# Engineering an antibody Fv against a DUF4325 domain-containing protein

The starting design is an antibody Fv set against a DUF4325 domain-containing protein from Bacteroidota. All structures and binding outcomes described here are computed predictions, not experimental measurements.

Target: MSVINITDITHSKRAISAADGEVLFDKIKSHIDKKEKVVLDFSGIELTITAFLNSSIGKLYSLYSSDEIKEHLDIKNLPNEEISLLKLVIDRAKQRFTKEYPSDLDSIDIVNED

Starting design: VH: EVQLVESGGGLVQPGGSLRLSCAASGFTLSRYDMHWVRKAPGKGLEWVARIAPGNGNTRYADSVKGRFTISADTSKNTAYLQMNSLRAEDTAVYYCSREDPNSDYALAYWGQGTLVTVSS VL: DIQMTQSPSSLSASVGDRVTITCRASQDILLLLAWYQEKPGKAPKLLIYSAELLASGVPSRFSGSRSGTDFTLTISSLQPEDFATYYCQQEYSLIFTFGQGTKVEIK

Modelled complex:
Amino acid sequence: MSVINITDITHSKRAISAADGEVLFDKIKSHIDKKEKVVLDFSGIELTITAFLNSSIGKLYSLYSSDEIKEHLDIKNLPNEEISLLKLVIDRAKQRFTKEYPSDLDSIDIVNED
Amino acid sequence: EVQLVESGGGLVQPGGSLRLSCAASGFTLSRYDMHWVRKAPGKGLEWVARIAPGNGNTRYADSVKGRFTISADTSKNTAYLQMNSLRAEDTAVYYCSREDPNSDYALAYWGQGTLVTVSS
Amino acid sequence: DIQMTQSPSSLSASVGDRVTITCRASQDILLLLAWYQEKPGKAPKLLIYSAELLASGVPSRFSGSRSGTDFTLTISSLQPEDFATYYCQQEYSLIFTFGQGTKVEIK
């Protein structure tokens, strides 16, 4: 199991760059390809937007099934006000890449297990 | 280089049909949502339809629902708009457009457009 | 459907002027708004995505901002090539909608 601190990628309290999102995507992809669990730790992040979340997490749905993502990806310490934004990103990614209906269960599995 | 080339526009009588094509090059069609957007004379842009070619998911504007069908043939790297029961208000330049994930899925790539004229 | 109301519908300006165009969404759409430029006989061109982010190759005189459901496109110093029609477009829904457009004309 590996932990990725988002601030180590963004060097900022703000996770807003699609370029930083792509760096995160590549790291997540490396772990999923190896069948390894990875935890994204949002400690120190105060703001995120869809440009970052789509390019990092949403894009995963173009390569992996929802079950593969659920099995290998956990998220911790996402600010409460950003949870609904991540759910929107995941729901839209599923509409683009899968036949699944958006559901609260899938969003809960991506967002921190707390 | 990403290119989109529309074809199939022309003059058609009310009640007629046309099929528009959007030939894509420089990318794999199945990996990106495709859209049709139109501009009628003297009016603004109007979104018409979208397709996710990899899974077949579609959505339509109310103004065309039931009359227009968006489709894609990934083996030909081409998207289509089948327009049936055409009306005078469907007269417009029709653009195909591709989403750009690097611009947060905004419509960054556009073809040149093809003119559809519905007139008796 | 999410309605996008642009204002003004047209404006006249001189080269060098600061131009401001507004767009209001009928509901909260977060930052999921894009701005497009359209010139006669040419396809629309993406200017701004995510309400505030400049698209590739777009001059820095263009900027976007958001306050609640109100969105603004600003051209800090209007150039001759900027006389065009501008559209906002929401991407919050899977059913996209455009504003009615704002025509920027030479004074």

Heavy- and light-chain residues carry the prefixes H: and L:, and target residues carry none. Numbering runs sequentially along each chain, not by an antibody convention.

CDR-H2 lies against the target from Q95 to K99, where a helix gives way to a loop. CDR-H3 reaches T50, A51, N54 and R96. CDR-L1 rests on I49 and T50, and CDR-L3 on L88, R92 and Q95. Each variant is made from, and compared with, the best design so far, called the working design.

1. H:E99Q neutralizes a CDR-H3 glutamate that forms a salt bridge with R96. In simulations of the complex, the variant is predicted to bind far less favorably than the working design. No reliable pose emerges, so the explanation is tentative: glutamine is similar in size but cannot balance the arginine's charge.

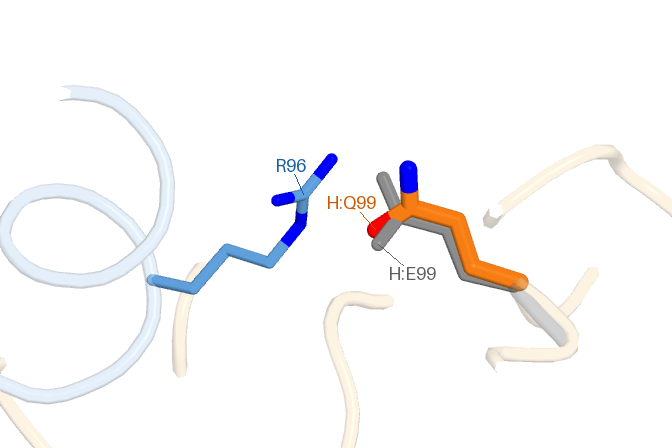
H:E99Q beside R96, with the variant laid onto the earlier pose; in the close-ups, the old side chain is gray, the new one orange and target residues blue. Each close-up shows one of several predicted models, with close polar atoms joined by dashes; only those that persist from model to model count as bonds in the text.

2. L:L30E puts an acid in place of a CDR-L1 leucine that only grazes L85 and L88. The change leaves predicted binding about where it was. The glutamate packs against L85, while H:N57 loses its hydrogen bond to the T98 backbone. This peripheral position seems tolerant, but the leucine stays.

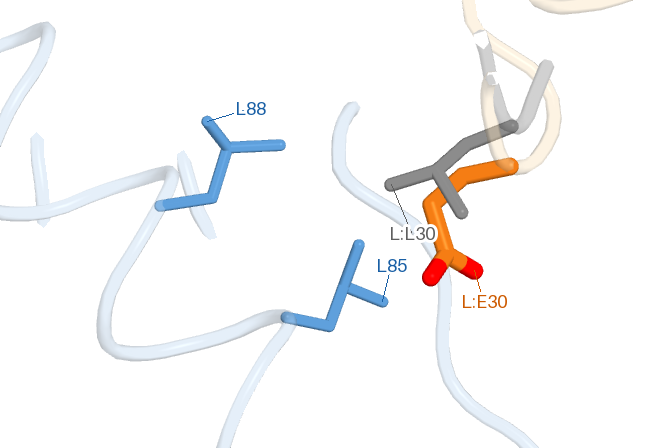
L:L30E with target residues L85 and L88.

3. H:G54Y adds an aromatic ring to CDR-H2, where glycine makes no lasting target contact. The predicted result is a loss of binding relative to the working design. The tyrosine packs on F97 and T98, but H:N55 loses its bond to the R96 backbone and its packing on T98, and H:N57 its bond to the T98 backbone. The ring probably gains its contacts by displacing its neighbors.

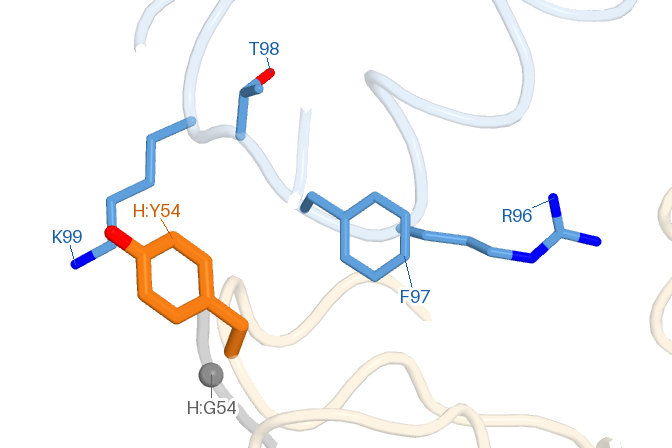
H:G54Y with R96, F97, T98 and K99.

4. H:N57S shortens a CDR-H2 asparagine that hydrogen-bonds to the backbone of Q95 and T98. Computed binding is much weaker. Serine keeps no steady contact, presumably because its hydroxyl cannot span the distance that the amide covers.

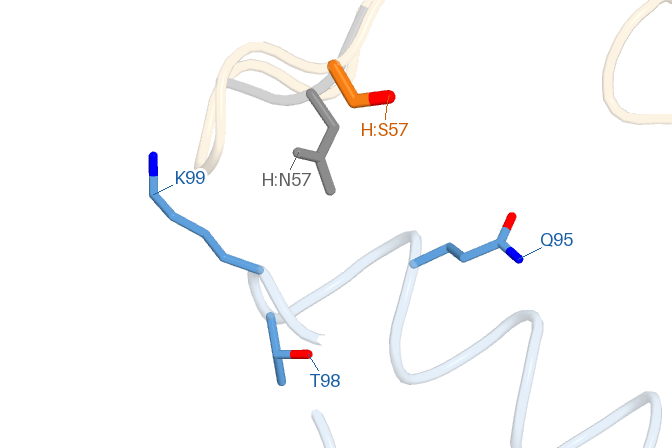
H:N57S with Q95, T98 and K99.

5. H:R50S removes a CDR-H2 arginine whose positive charge lies near that of R96. The variant is predicted to bind less favorably than the working design. Serine makes no stable target contact. Relieving repulsion ought to help, so the contacts do not explain this result; the arginine may support the surrounding loops.

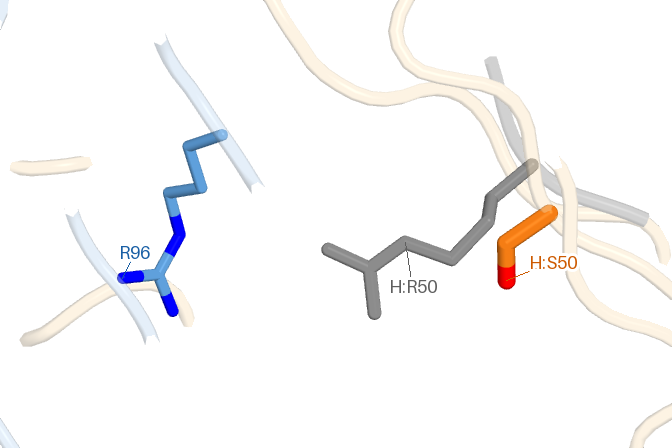
H:R50S with R96.

6. L:Y92W enlarges a CDR-L3 tyrosine that packs on L88 and hydrogen-bonds to R92 through its own backbone. The change severely impairs predicted binding. The variant has no dependable pose, so crowding by the larger indole ring is only a possibility.

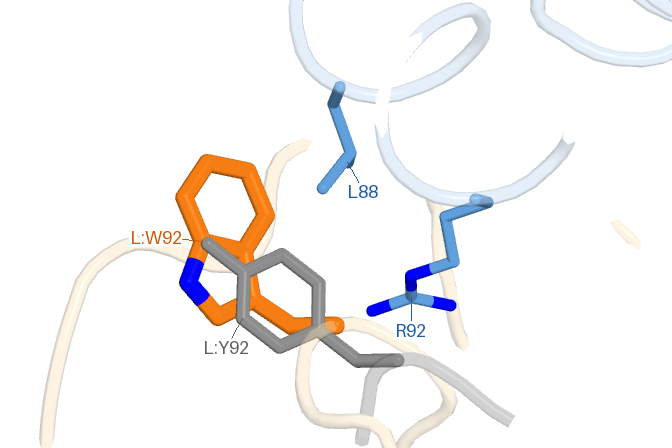
L:Y92W with L88 and R92.

7. L:L53Y replaces a CDR-L2 leucine that lightly brushes I49 and A51. When binding is modelled, the variant falls below the working design. The tyrosine does pack on I49, and the contacts offer no clear cause for the loss.

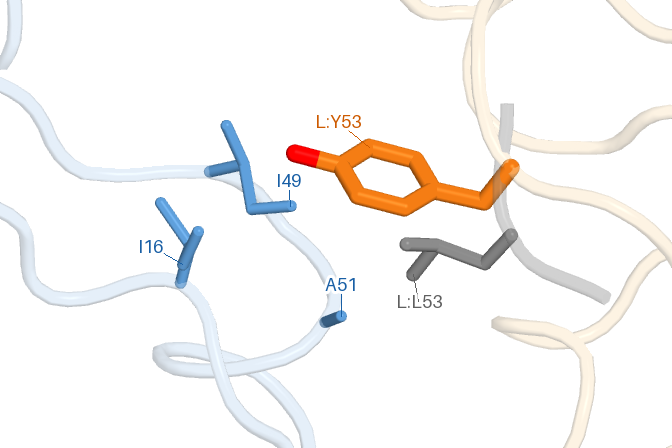
L:L53Y with I16, I49 and A51.

8. H:Y105L exchanges a CDR-H3 tyrosine, packed on N54 and R96, for an aliphatic residue. Computed binding drops sharply. Leucine retains only the N54 contact, and L:Y92 loses its backbone bond to R92. A new salt bridge between H:D33 and R96 does not compensate. The flat ring, a good partner for arginine, probably fills this site better than a branched chain.

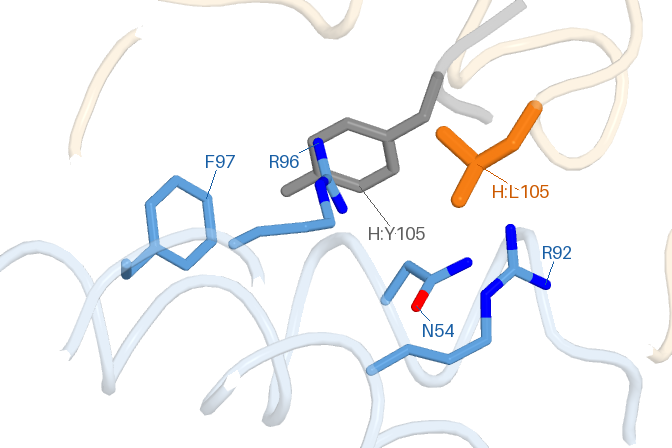
H:Y105L with N54, R92, R96 and F97.

9. L:Y92I substitutes a branched side chain for the tyrosine that rests on L88 and bonds through its backbone to R92. The variant is expected to bind far less favorably than the working design. Isoleucine still packs on L88 but loses the backbone bond, while R92 gains packing from L:L32 and a salt bridge with L:E91. Taken with the tryptophan result, this suggests that the position needs tyrosine's particular shape, not just a hydrophobic group.

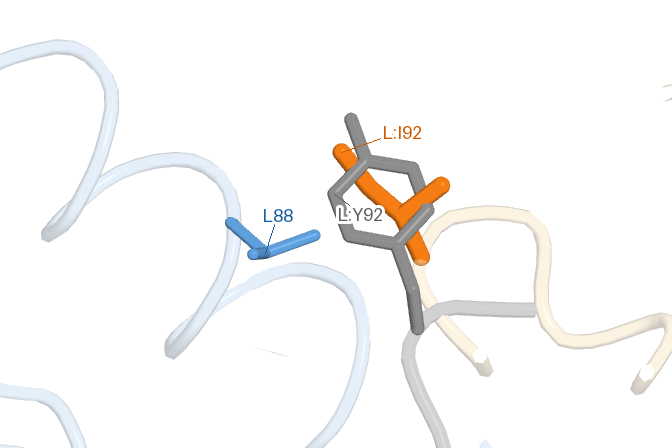
L:Y92I with L88.

10. H:N55G deletes a CDR-H2 side chain that bonds to the backbone of R96 and T98 and packs on T98 and K99. The change is predicted to impair binding. Glycine hardly reaches these residues, and H:N57 also loses its bond to T98. A side chain that can hydrogen-bond here probably steadies the loop against the target.

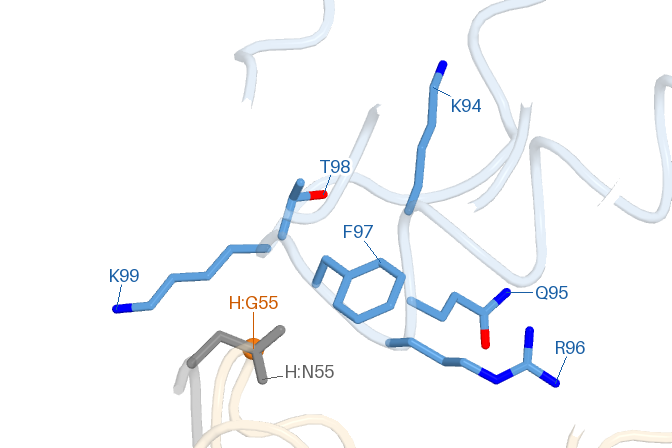
H:N55G with the target from K94 to K99.

11. H:D104G removes a CDR-H3 aspartate that hydrogen-bonds to T50 and N54 and packs on T50 and A51. The predicted result is a gain in binding, and the variant becomes the working design. The glycine backbone bonds to T50, the H:P101 backbone bonds to T50 and N54, and H:E99 gains a salt bridge with R92. H:R50 is no longer near R96, while the bonds from H:N55 to R96 and H:N57 to T98 disappear. Glycine likely lets the loop settle closer, using its main chain for hydrogen bonds without the cost of stripping water from a carboxylate.

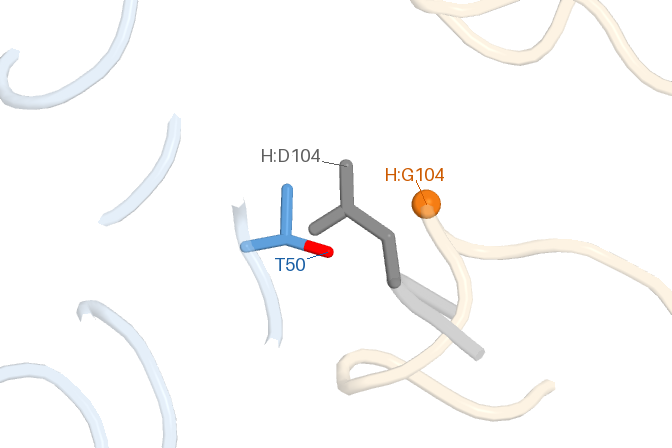
H:D104G with T50, the previous binder laid onto the new pose.

12. H:Y105Q replaces the tyrosine that now packs on T50, L88 and R92 and hydrogen-bonds to N54. Computed binding is far weaker. Glutamine makes only glancing contacts, and the H:E99 salt bridge to R92, the H:P101 bond to T50 and the packing of L:L32 on L88 are lost. Since leucine also fares poorly, the aromatic ring appears to organize this part of the interface.

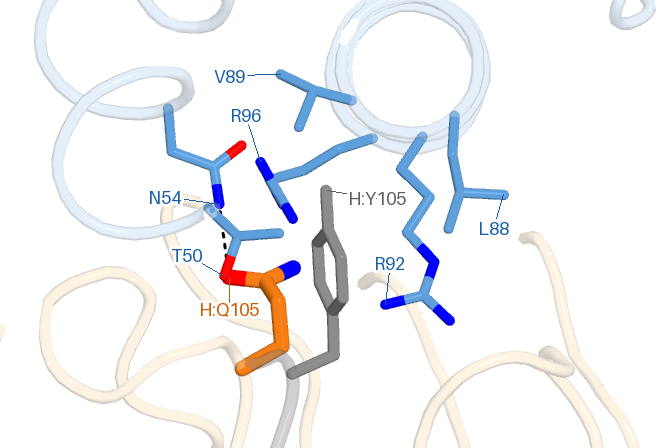
H:Y105Q with T50, N54, L88, V89, R92 and R96.

13. H:N55S shortens the asparagine that now bonds to the backbone of Q95 and T98 and packs on T98 and K99. The variant is predicted to bind more favorably, and it becomes the working design, retaining H:D104G. Serine keeps the Q95 bond and packs on F97 and T98. H:D33 gains a hydrogen bond to Q95 and H:N57 recovers its bond to T98, although H:E99 loses its salt bridge to R92. Unlike glycine, tested in the earlier background, serine can hydrogen-bond through its side chain, and its small size may give its neighbors room.

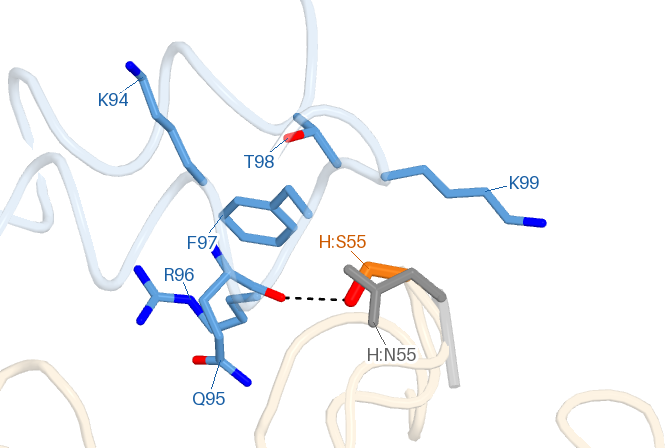
H:N55S with the target from K94 to K99.

14. H:D33T alters the CDR-H1 aspartate that hydrogen-bonds to Q95. The change greatly impairs predicted binding. Threonine finds no steady partner and the pose shifts: H:A52 leaves Q95, H:N102 loses its backbone bond to T50, and H:R50 moves away from R92. The carboxylate probably helps fix the Fv's orientation on this arginine-rich surface.

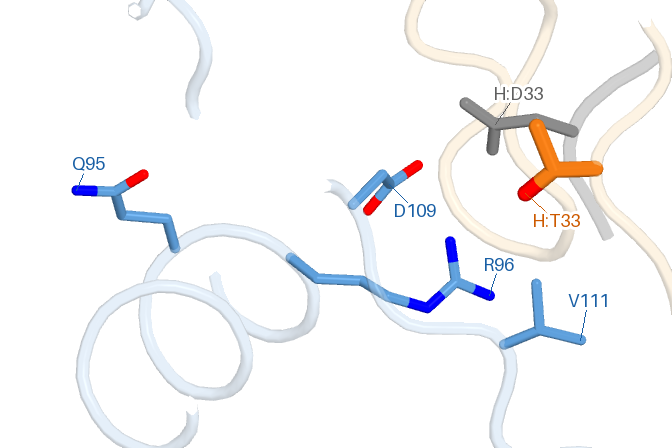
H:D33T with Q95, R96, D109 and V111.

15. L:E91I replaces a CDR-L3 glutamate whose backbone hydrogen-bonds to R92. Modelled binding is roughly on a par with the working design, which is retained. Isoleucine keeps that bond, plausibly because it requires no particular side chain. H:N102 gains a bond to N54, while H:P101 and H:Y105 lose theirs and H:Y105 stops packing on T50.

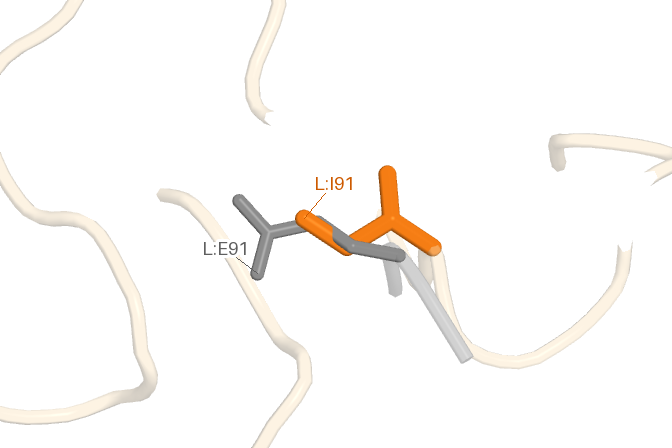
Close-up of L:E91I, with no target residue near enough to be drawn.

The best design overall is H:N55S/H:D104G. It is predicted to bind far better than the starting design, and its modelled interface is confident.

Final design: VH: EVQLVESGGGLVQPGGSLRLSCAASGFTLSRYDMHWVRKAPGKGLEWVARIAPGSGNTRYADSVKGRFTISADTSKNTAYLQMNSLRAEDTAVYYCSREDPNSGYALAYWGQGTLVTVSS VL: DIQMTQSPSSLSASVGDRVTITCRASQDILLLLAWYQEKPGKAPKLLIYSAELLASGVPSRFSGSRSGTDFTLTISSLQPEDFATYYCQQEYSLIFTFGQGTKVEIK

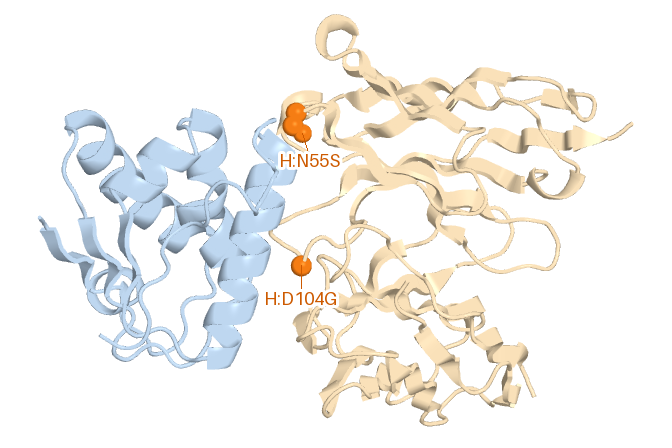
The final complex, with the target pale blue, the binder pale orange and the changed positions as orange spheres.

For this target, the predictions favor a close fit built on hydrogen bonds, many involving backbone. At T50, A51 and N54, they favor glycine at H:104, with the main chain of H:P101 and H:N102 also engaged. Around L88 and R92, they favor tyrosines at H:105 and L:92. Along Q95 to T98, they favor a small hydroxyl at H:55, the longer amide at H:57 and aspartate at H:33. They also favor retaining H:E99 and H:R50, though both were tested only in the starting design, whereas L:30 and L:91 each tolerate the one change tried.

The predictions argue against replacing either tyrosine, removing the acids at H:33 and H:99, stripping H:55 to glycine, or adding a bulky ring at H:54 or L:53. An extra contact is no guarantee of improvement, and a smaller residue can serve better when it lets its neighbors reach the target.